Target, the phosphocarrier protein HPr from Peptococcaceae: MEREIIIKNRSGLHARPAAKLVAFAKGFAEKITLSKGEKSAPATSLLAILGLGISQGDKVKVAVEGEEAEQVLDQFAQFAEQLAQEEAR

Starting design, an 88-residue minibinder: SAIDRFLAALRAFRDARSERERRAAIREIDALGPVGVLAHDSPRTDDRVEEILKRIAANPNQTVAEVEELIRIAERARRRIRAVEAAQ

The two are predicted to dock like this:
């Protein structure tokens, strides 16, 4: 199950929001993978995510494997949006 | 504490004598994350922490000097945390 999301954080997925996203992803049994272009990273690895170089406005593919993939995708995408909103305040 | 464990992982990275030891230290750095360090530093310091982490991910064998800088940043963060706790 895959979905594209747009990263709206003004400094992209920089270390602070990325660390929060990793912690959130670790709460799921399903495997979550982030991709930008031909690069991919497990959503549970901060170092790999930082290596993707995700900037504001970038389209990022979120792929989820497992029984509840659509529900996990919905929750992950919603959490990523919340992180951008928190940063904008 | 989480920041003490993060410091230990950074020092293990610095002191690694084999590729196996360095990879193990990187996995620990990744598993712990710099949360305590980021929570207490300025935006410029957070940017520098991110730069160093990105270099560790891309070129681990060529980042030992930058890891020493990250250790110093984390030590300062730990002192700030302890000072705040002592003032309460």
């Amino acid at each position: 199950m895959e979905r594209e999301i747009i990263i709206k954080n003004r400094s992209g997925l920089h270390a602070r929001p990325a660390a929060k996203l990793v912690a959130f992803a670790k709460g799921f049994a399903e495997k979550i993978t982030l991709s930008k272009g031909e690069k991919s990273a497990p959503a549970t690895s901060l170092l790999a995510i930082l290596g993707l170089g995700i900037s504001q406005g970038d389209k990022v593919k979120v792929a989820v494997e497992g029984e509840e993939a659509e529900q996990v995708l919905d929750q992950f995408a919603q959490f990523a949006e919340q992180l951008a909103q928190e940063e904008a305040r | 504490s989480a920041i003490d464990r993060f410091l230990a992982a950074l020092r293990a990275f610095r002191d690694a004598r084999s590729e196996r030891e360095r990879r193990a230290a990187i996995r620990e750095i990744d598993a712990l994350g710099p949360v305590g360090v980021l929570a207490h530093d300025s935006p410029r310091t957070d940017d520098r922490v991110e730069e160093i982490l990105k270099r560790i991910a891309a070129n681990p064998n060529q980042t030992v000097a930058e890891v020493e800088e990250l250790i110093r940043i984390a030590e300062r963060a730990r002192r700030r945390i302890r000072a705040v706790e002592a003032a309460q």

The site on HPr comprises the helical residues A15, R16, A19, K20, V22, A23, K26, L46, L47, L50 and G51, plus H14 and S45 in loops. The binder meets it with helices 2 and 3. Below, target residues are marked as HPr's, and all others are the binder's. Every structure, and every gain, loss or tie in binding, is a computational estimate rather than a measurement.

## Mutant 1

How would binding shift if the starting design took on A39K and E50Q? It is predicted to weaken greatly.

A39 on helix 2 only grazes HPr R16, while E50 on helix 3 lies against HPr H14, A15 and L50 and hydrogen-bonds to the A15 backbone. The mutant cannot be placed reliably. Glutamine may be a poorer partner for that backbone, or lysine may repel the arginine.

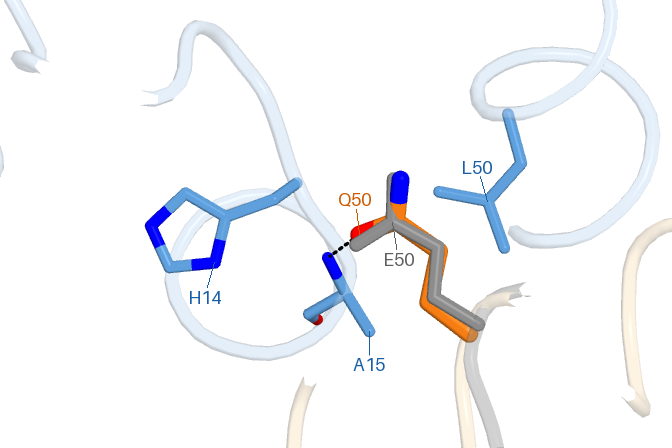
E50Q beside HPr H14, A15 and L50, with the old side chain gray, the new one orange and target residues blue. The close-ups each come from a single predicted structure, whose polar contacts are dashed; some don't hold up in repeat predictions, and the text doesn't count them.

## Mutant 2

Do E50R, K54W and A57Y favour binding or disfavour it? They strongly disfavour it, by prediction.

K54 normally rests on HPr L50, and A57 on HPr L47. With no dependable model of the complex, one can only suspect that three bulkier side chains crowd helix 3 off the target.

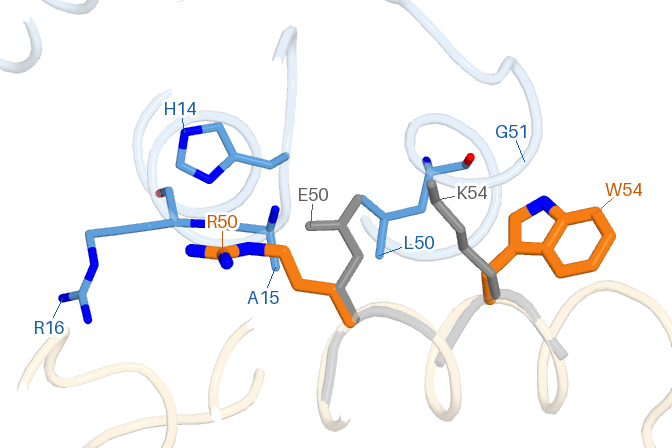
E50R and K54W, laid onto the earlier pose, near HPr H14, A15, R16, L50 and G51.

## Mutant 3

If L38R, E50A and K54M were the only differences from the running best, would binding remain the same? No, it is expected to decrease.

On helix 2, L38 touches HPr A15 and R16, its backbone hydrogen-bonding to the latter; R38 meets HPr A19 instead. A50 keeps only the contact with HPr A15 and loses the hydrogen bond, while M54 still meets HPr L50. New contacts from V37 to HPr A15 and A19 apparently fail to compensate.

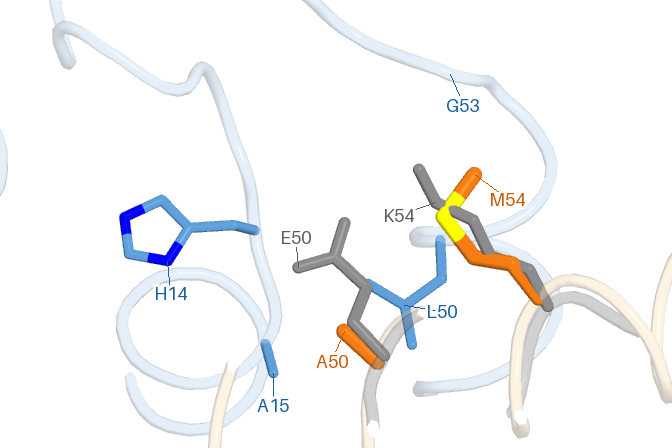
E50A and K54M with HPr H14, A15, L50 and G53.

## Mutant 4

Would the I26E, D46N, A57N mutant outcompete the running best? No, it is predicted to lose badly.

Its placement is uncertain. D46N removes the charge behind helix 3's salt bridge to HPr R16. The other replacements put polar groups near the greasy HPr L47, which I26 brushes and A57 touches. Any of these could be costly.

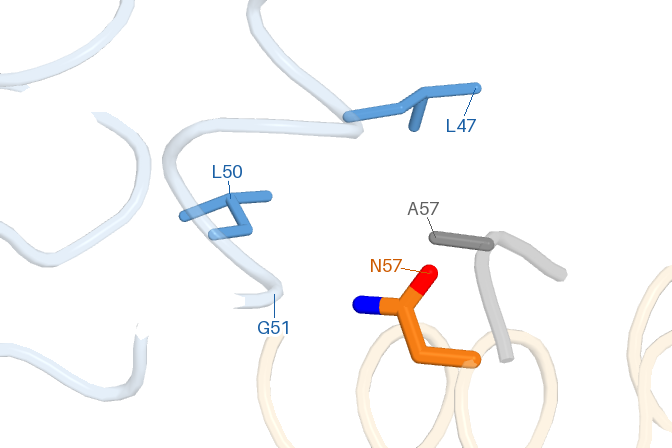
A57N, laid onto the earlier pose, near HPr L47, L50 and G51.

## Mutant 5

True or false: the D30N, D46E, I56V mutant would outperform the running best. False, it is predicted to fall far short.

The replacements look mild, yet no clear binding mode emerges. D30 on helix 2 sits against HPr S45 and L47, hydrogen-bonding to S45 and the backbone of L46 and L47. Asparagine may fit that network poorly, and the longer E46 may misalign the bridge to HPr R16. I56 has no lasting contact to lose.

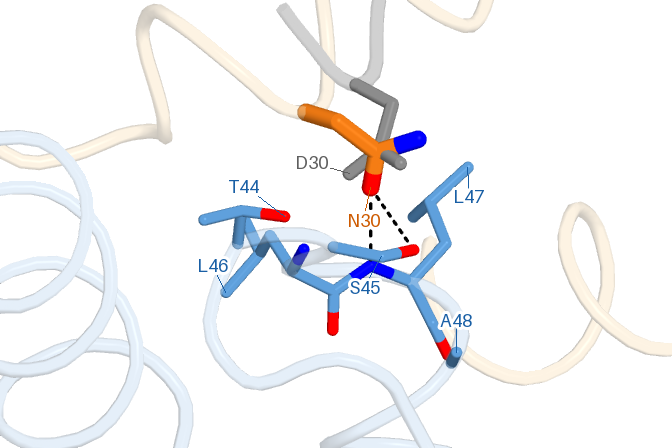
D30N with HPr T44, S45, L46, L47 and A48.

## Mutant 6

How would binding shift with D41Y and E50R? It would likely weaken sharply, as modelled.

The complex is left unresolved. D41, in a loop, only skims HPr R16, so suspicion falls more on R50, which cannot accept a hydrogen bond from the HPr A15 backbone as glutamate can.

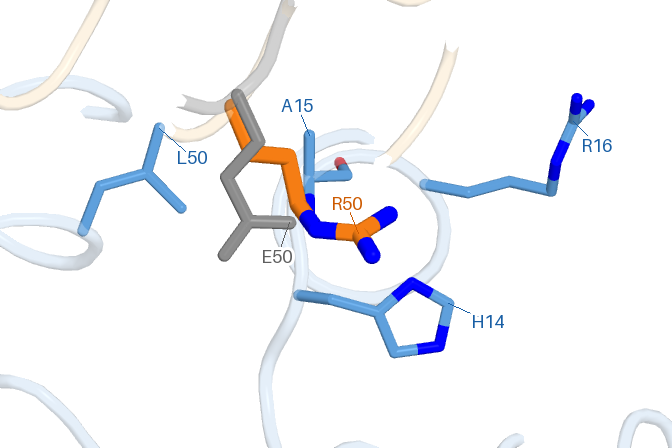
E50R, laid onto the earlier pose, near HPr H14, A15, R16 and L50.

## Mutant 7

Do L38Y and L53N favour binding or disfavour it? The prediction is firmly against them.

L53 on helix 3 covers HPr L47 and L50, a hydrophobic job for which asparagine is short and polar. Tyrosine may also be too large beside HPr A15 and R16. No trustworthy arrangement is found to separate these explanations.

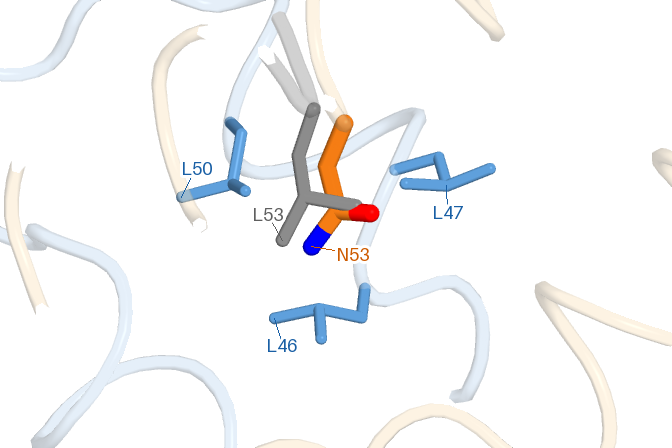
L53N with HPr L46, L47 and L50.

## Mutant 8

If only D30N and E50R set it apart from the running best, would a mutant bind equally well? No, its predicted binding drops steeply.

Both carboxylates that hydrogen-bond to the target's backbone are gone, which plausibly explains why the binder finds no definite seat.

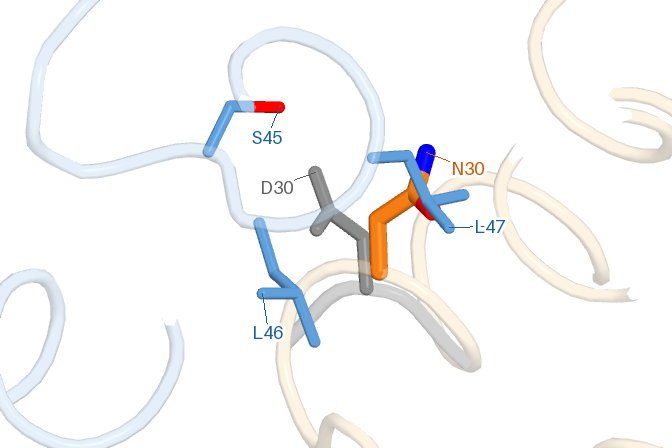
D30N, laid onto the earlier pose, near HPr S45, L46 and L47.

## Mutant 9

Would the D46Y, L53K, K54H mutant outcompete the running best? No, it is expected to lose by a wide margin.

Its position is again in doubt. Tyrosine cannot form the salt bridge with HPr R16, K53 would bring charge to HPr L47 and L50, and histidine may not reproduce K54's contact with the latter.

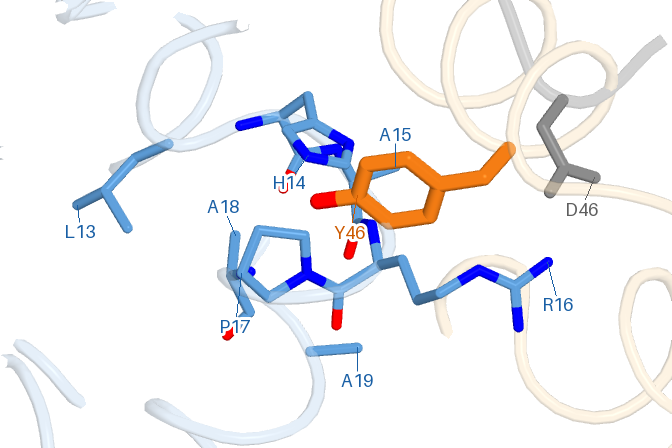
D46Y, laid onto the earlier pose, near HPr L13, H14, A15, R16, P17, A18 and A19.

## Mutant 10

True or false: the P34F, L38M, D41P mutant would outperform the running best. True, and by a large predicted margin.

P34 touches only HPr L46, whereas F34 spreads over HPr A19, V22, A23 and K26. M38 trades leucine's contacts for HPr A19 and K20, and V37 settles against HPr A15, R16 and A19. P41, like the aspartate, hardly reaches HPr R16. An aromatic ring covering a largely nonpolar patch is an appealing explanation, though no replacement is tested alone. All three are carried forward.

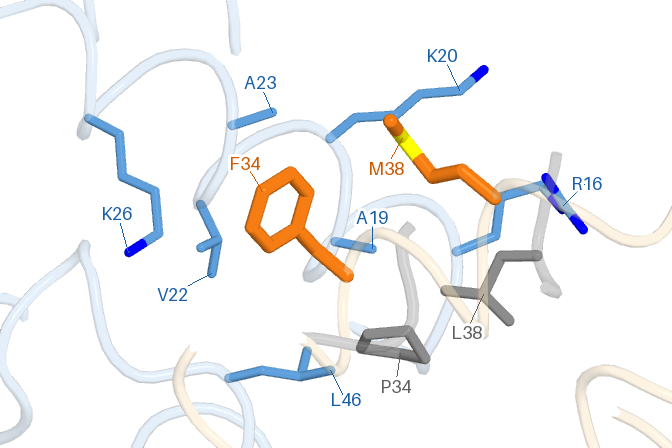
P34F and L38M, with the old binder laid onto the new pose, near HPr R16, A19, K20, V22, A23, K26 and L46.

## Mutant 11

How would binding shift if the new running best took on D30F, G33V and K54S? It is predicted to weaken severely.

No convincing complex results. Phenylalanine cannot make D30's hydrogen bonds, valine adds bulk on helix 2 where G33 just clears HPr L46, and serine may be too short to reach HPr L50.

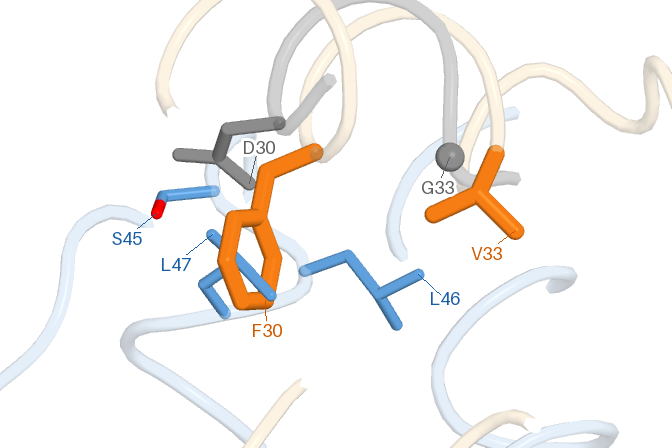
D30F and G33V, laid onto the earlier pose, near HPr S45, L46 and L47.

## Mutant 12

Do R11K and R48L favour binding or disfavour it? They favour it greatly, by prediction.

Neither position, on helices 1 and 3 respectively, keeps contact with the target before or after, so direct contacts do not explain the result. L53 does gain HPr L46, and I56 gains HPr L47, perhaps because helix 3 sits differently. Both replacements join the running best.

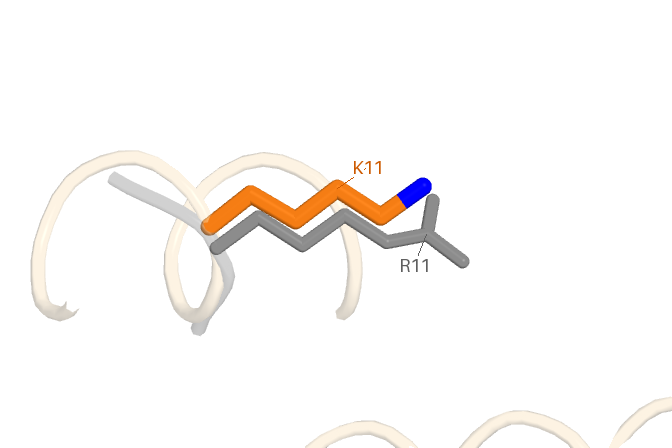
R11K, with the old binder laid onto the new pose and no target residue near enough to draw.

## Mutant 13

If D30I, S42R and E50Y were the only differences from the running best, would binding remain the same? No, a large decrease is expected.

The binder cannot be docked with any certainty. Both backbone-binding carboxylates are lost, and the loop's S42, at the fringe of HPr R16, becomes a like charge that may repel it.

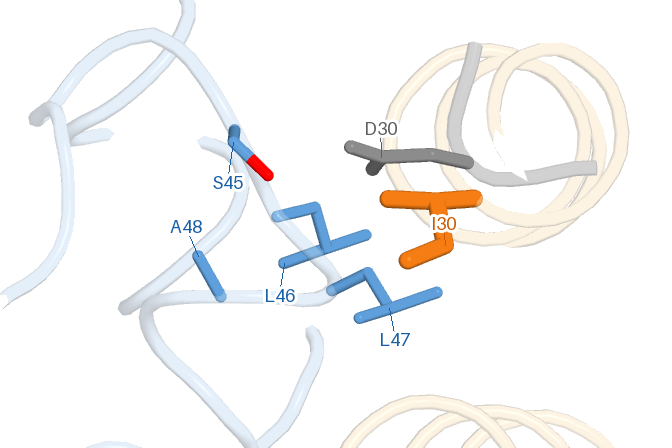
D30I, laid onto the earlier pose, near HPr S45, L46, L47 and A48.

## Mutant 14

Would the P41A, I56L mutant outcompete the running best? Plausibly not; they look evenly matched in the prediction.

L56 meets HPr L47 as isoleucine does, and A41 gives up only a marginal touch on HPr R16. H40 gains a hydrogen bond to that arginine, while D46 stops packing against it and A57 leaves HPr L47. These shifts seem to cancel, and neither replacement is kept.

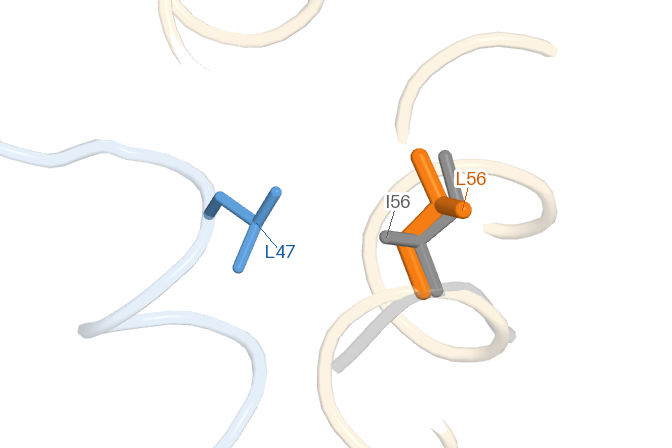
I56L beside HPr L47.

## Mutant 15

True or false: the I26S, A57L mutant would outperform the running best. False, it is computed to do far worse.

Both positions border HPr L47, and the mutant has no well-defined fit. Leucine, like tyrosine and asparagine before it, may be too big at 57. Alternatively, losing I26 may loosen the binder's own fold.

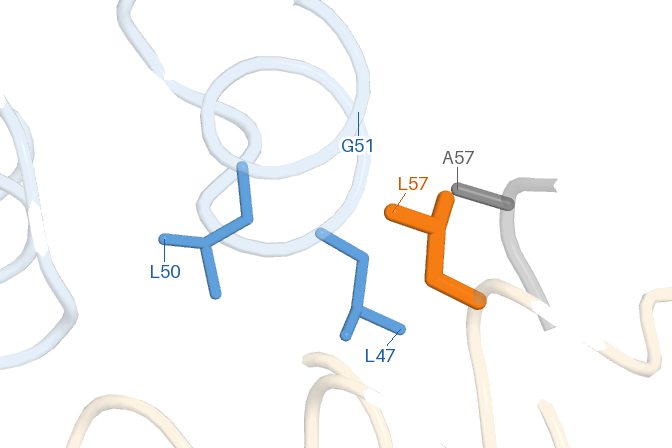
A57L with HPr L47, L50 and G51.

## Mutant 16

How would binding shift with P41E, E50F and L53I? It is predicted to weaken markedly.

F50 lies on HPr A15, R16 and A19 but lacks glutamate's hydrogen bond. I53 keeps HPr L46 and L47 but misses L50, and E41 finds no stable partner. V37 loses its hold on HPr A15 and R16, suggesting that the ring displaces it.

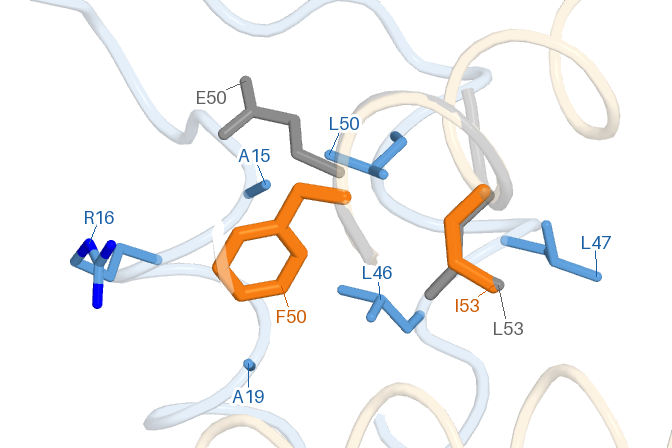
E50F and L53I, with the old binder laid onto the new pose, near HPr A15, R16, A19, L46, L47 and L50.

## Mutant 17

Do F34E, M38E and E50F favour binding or disfavour it? They heavily disfavour it, as modelled.

E34 forms a salt bridge with HPr K26 and still touches A23, but abandons HPr A19, V22 and L46. E38 leaves HPr A19 and scarcely reaches R16. F50 again occupies the surface that V37 loses. The bridge and a new contact between A57 and HPr L50 seem poor payment for these losses.

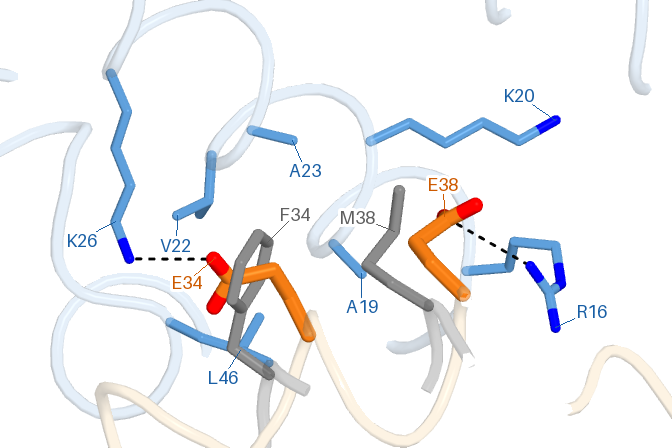
F34E and M38E with HPr R16, A19, K20, V22, A23, K26 and L46.

## Mutant 18

If P41D and L53G were the only differences from the running best, would binding remain the same? No, it is expected to fall substantially.

D41 gains a salt bridge with HPr R16, but glycine gives up nearly all of L53's contact with HPr L46, L47 and L50. V37 and E50 also stop packing against HPr A15, and A57 against HPr L47. The hydrophobic gap probably outweighs the added charge pair.

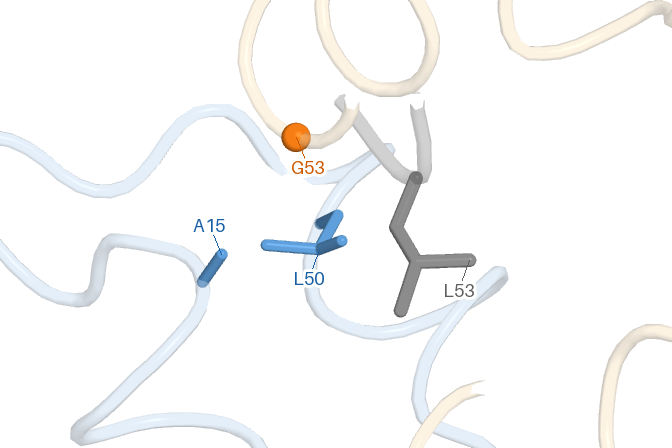
L53G, with the old binder laid onto the new pose, near HPr A15 and L50.

## What HPr wants

The best design overall is mutant 12, which carries R11K, P34F, L38M, D41P and R48L and is predicted to bind far better than the start.

Final sequence: SAIDRFLAALKAFRDARSERERRAAIREIDALGFVGVMAHPSPRTDDLVEEILKRIAANPNQTVAEVEELIRIAERARRRIRAVEAAQ

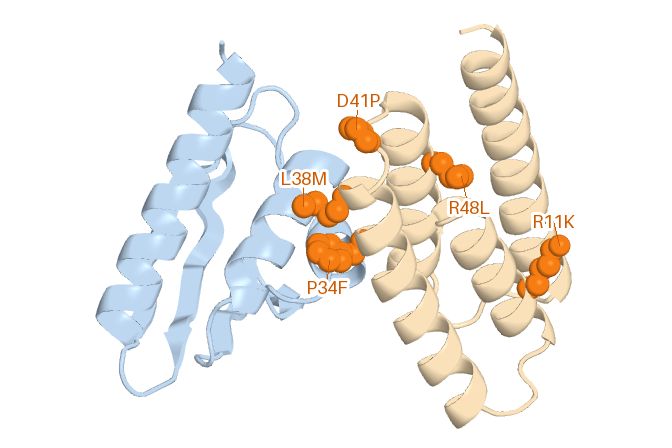
The final complex, with HPr pale blue, the binder pale orange and side chains that differ from the start as orange spheres.

Since replacements always come in groups, each position's role is inferred. The predictions favour three acidic anchors: D30 at HPr S45 and the L46–L47 backbone, E50 at the HPr A15 backbone, and D46 paired with HPr R16. Every mutant altering one fares worse, even those with close chemical relatives.

Around these, they favour nonpolar coverage: an aromatic F34 across HPr A19, V22, A23, K26 and L46, V37 and M38 around HPr A19, and L53 on HPr L46, L47 and L50. K54 lies along HPr L50, while isoleucine or leucine at 56 and a small alanine at 57 suit HPr L47. K11 and L48 are worth keeping despite lying off the interface. The predictions argue against bulk at 30, 50 or 57, a polar or missing side chain at 53, and trading hydrophobic contact for extra salt bridges.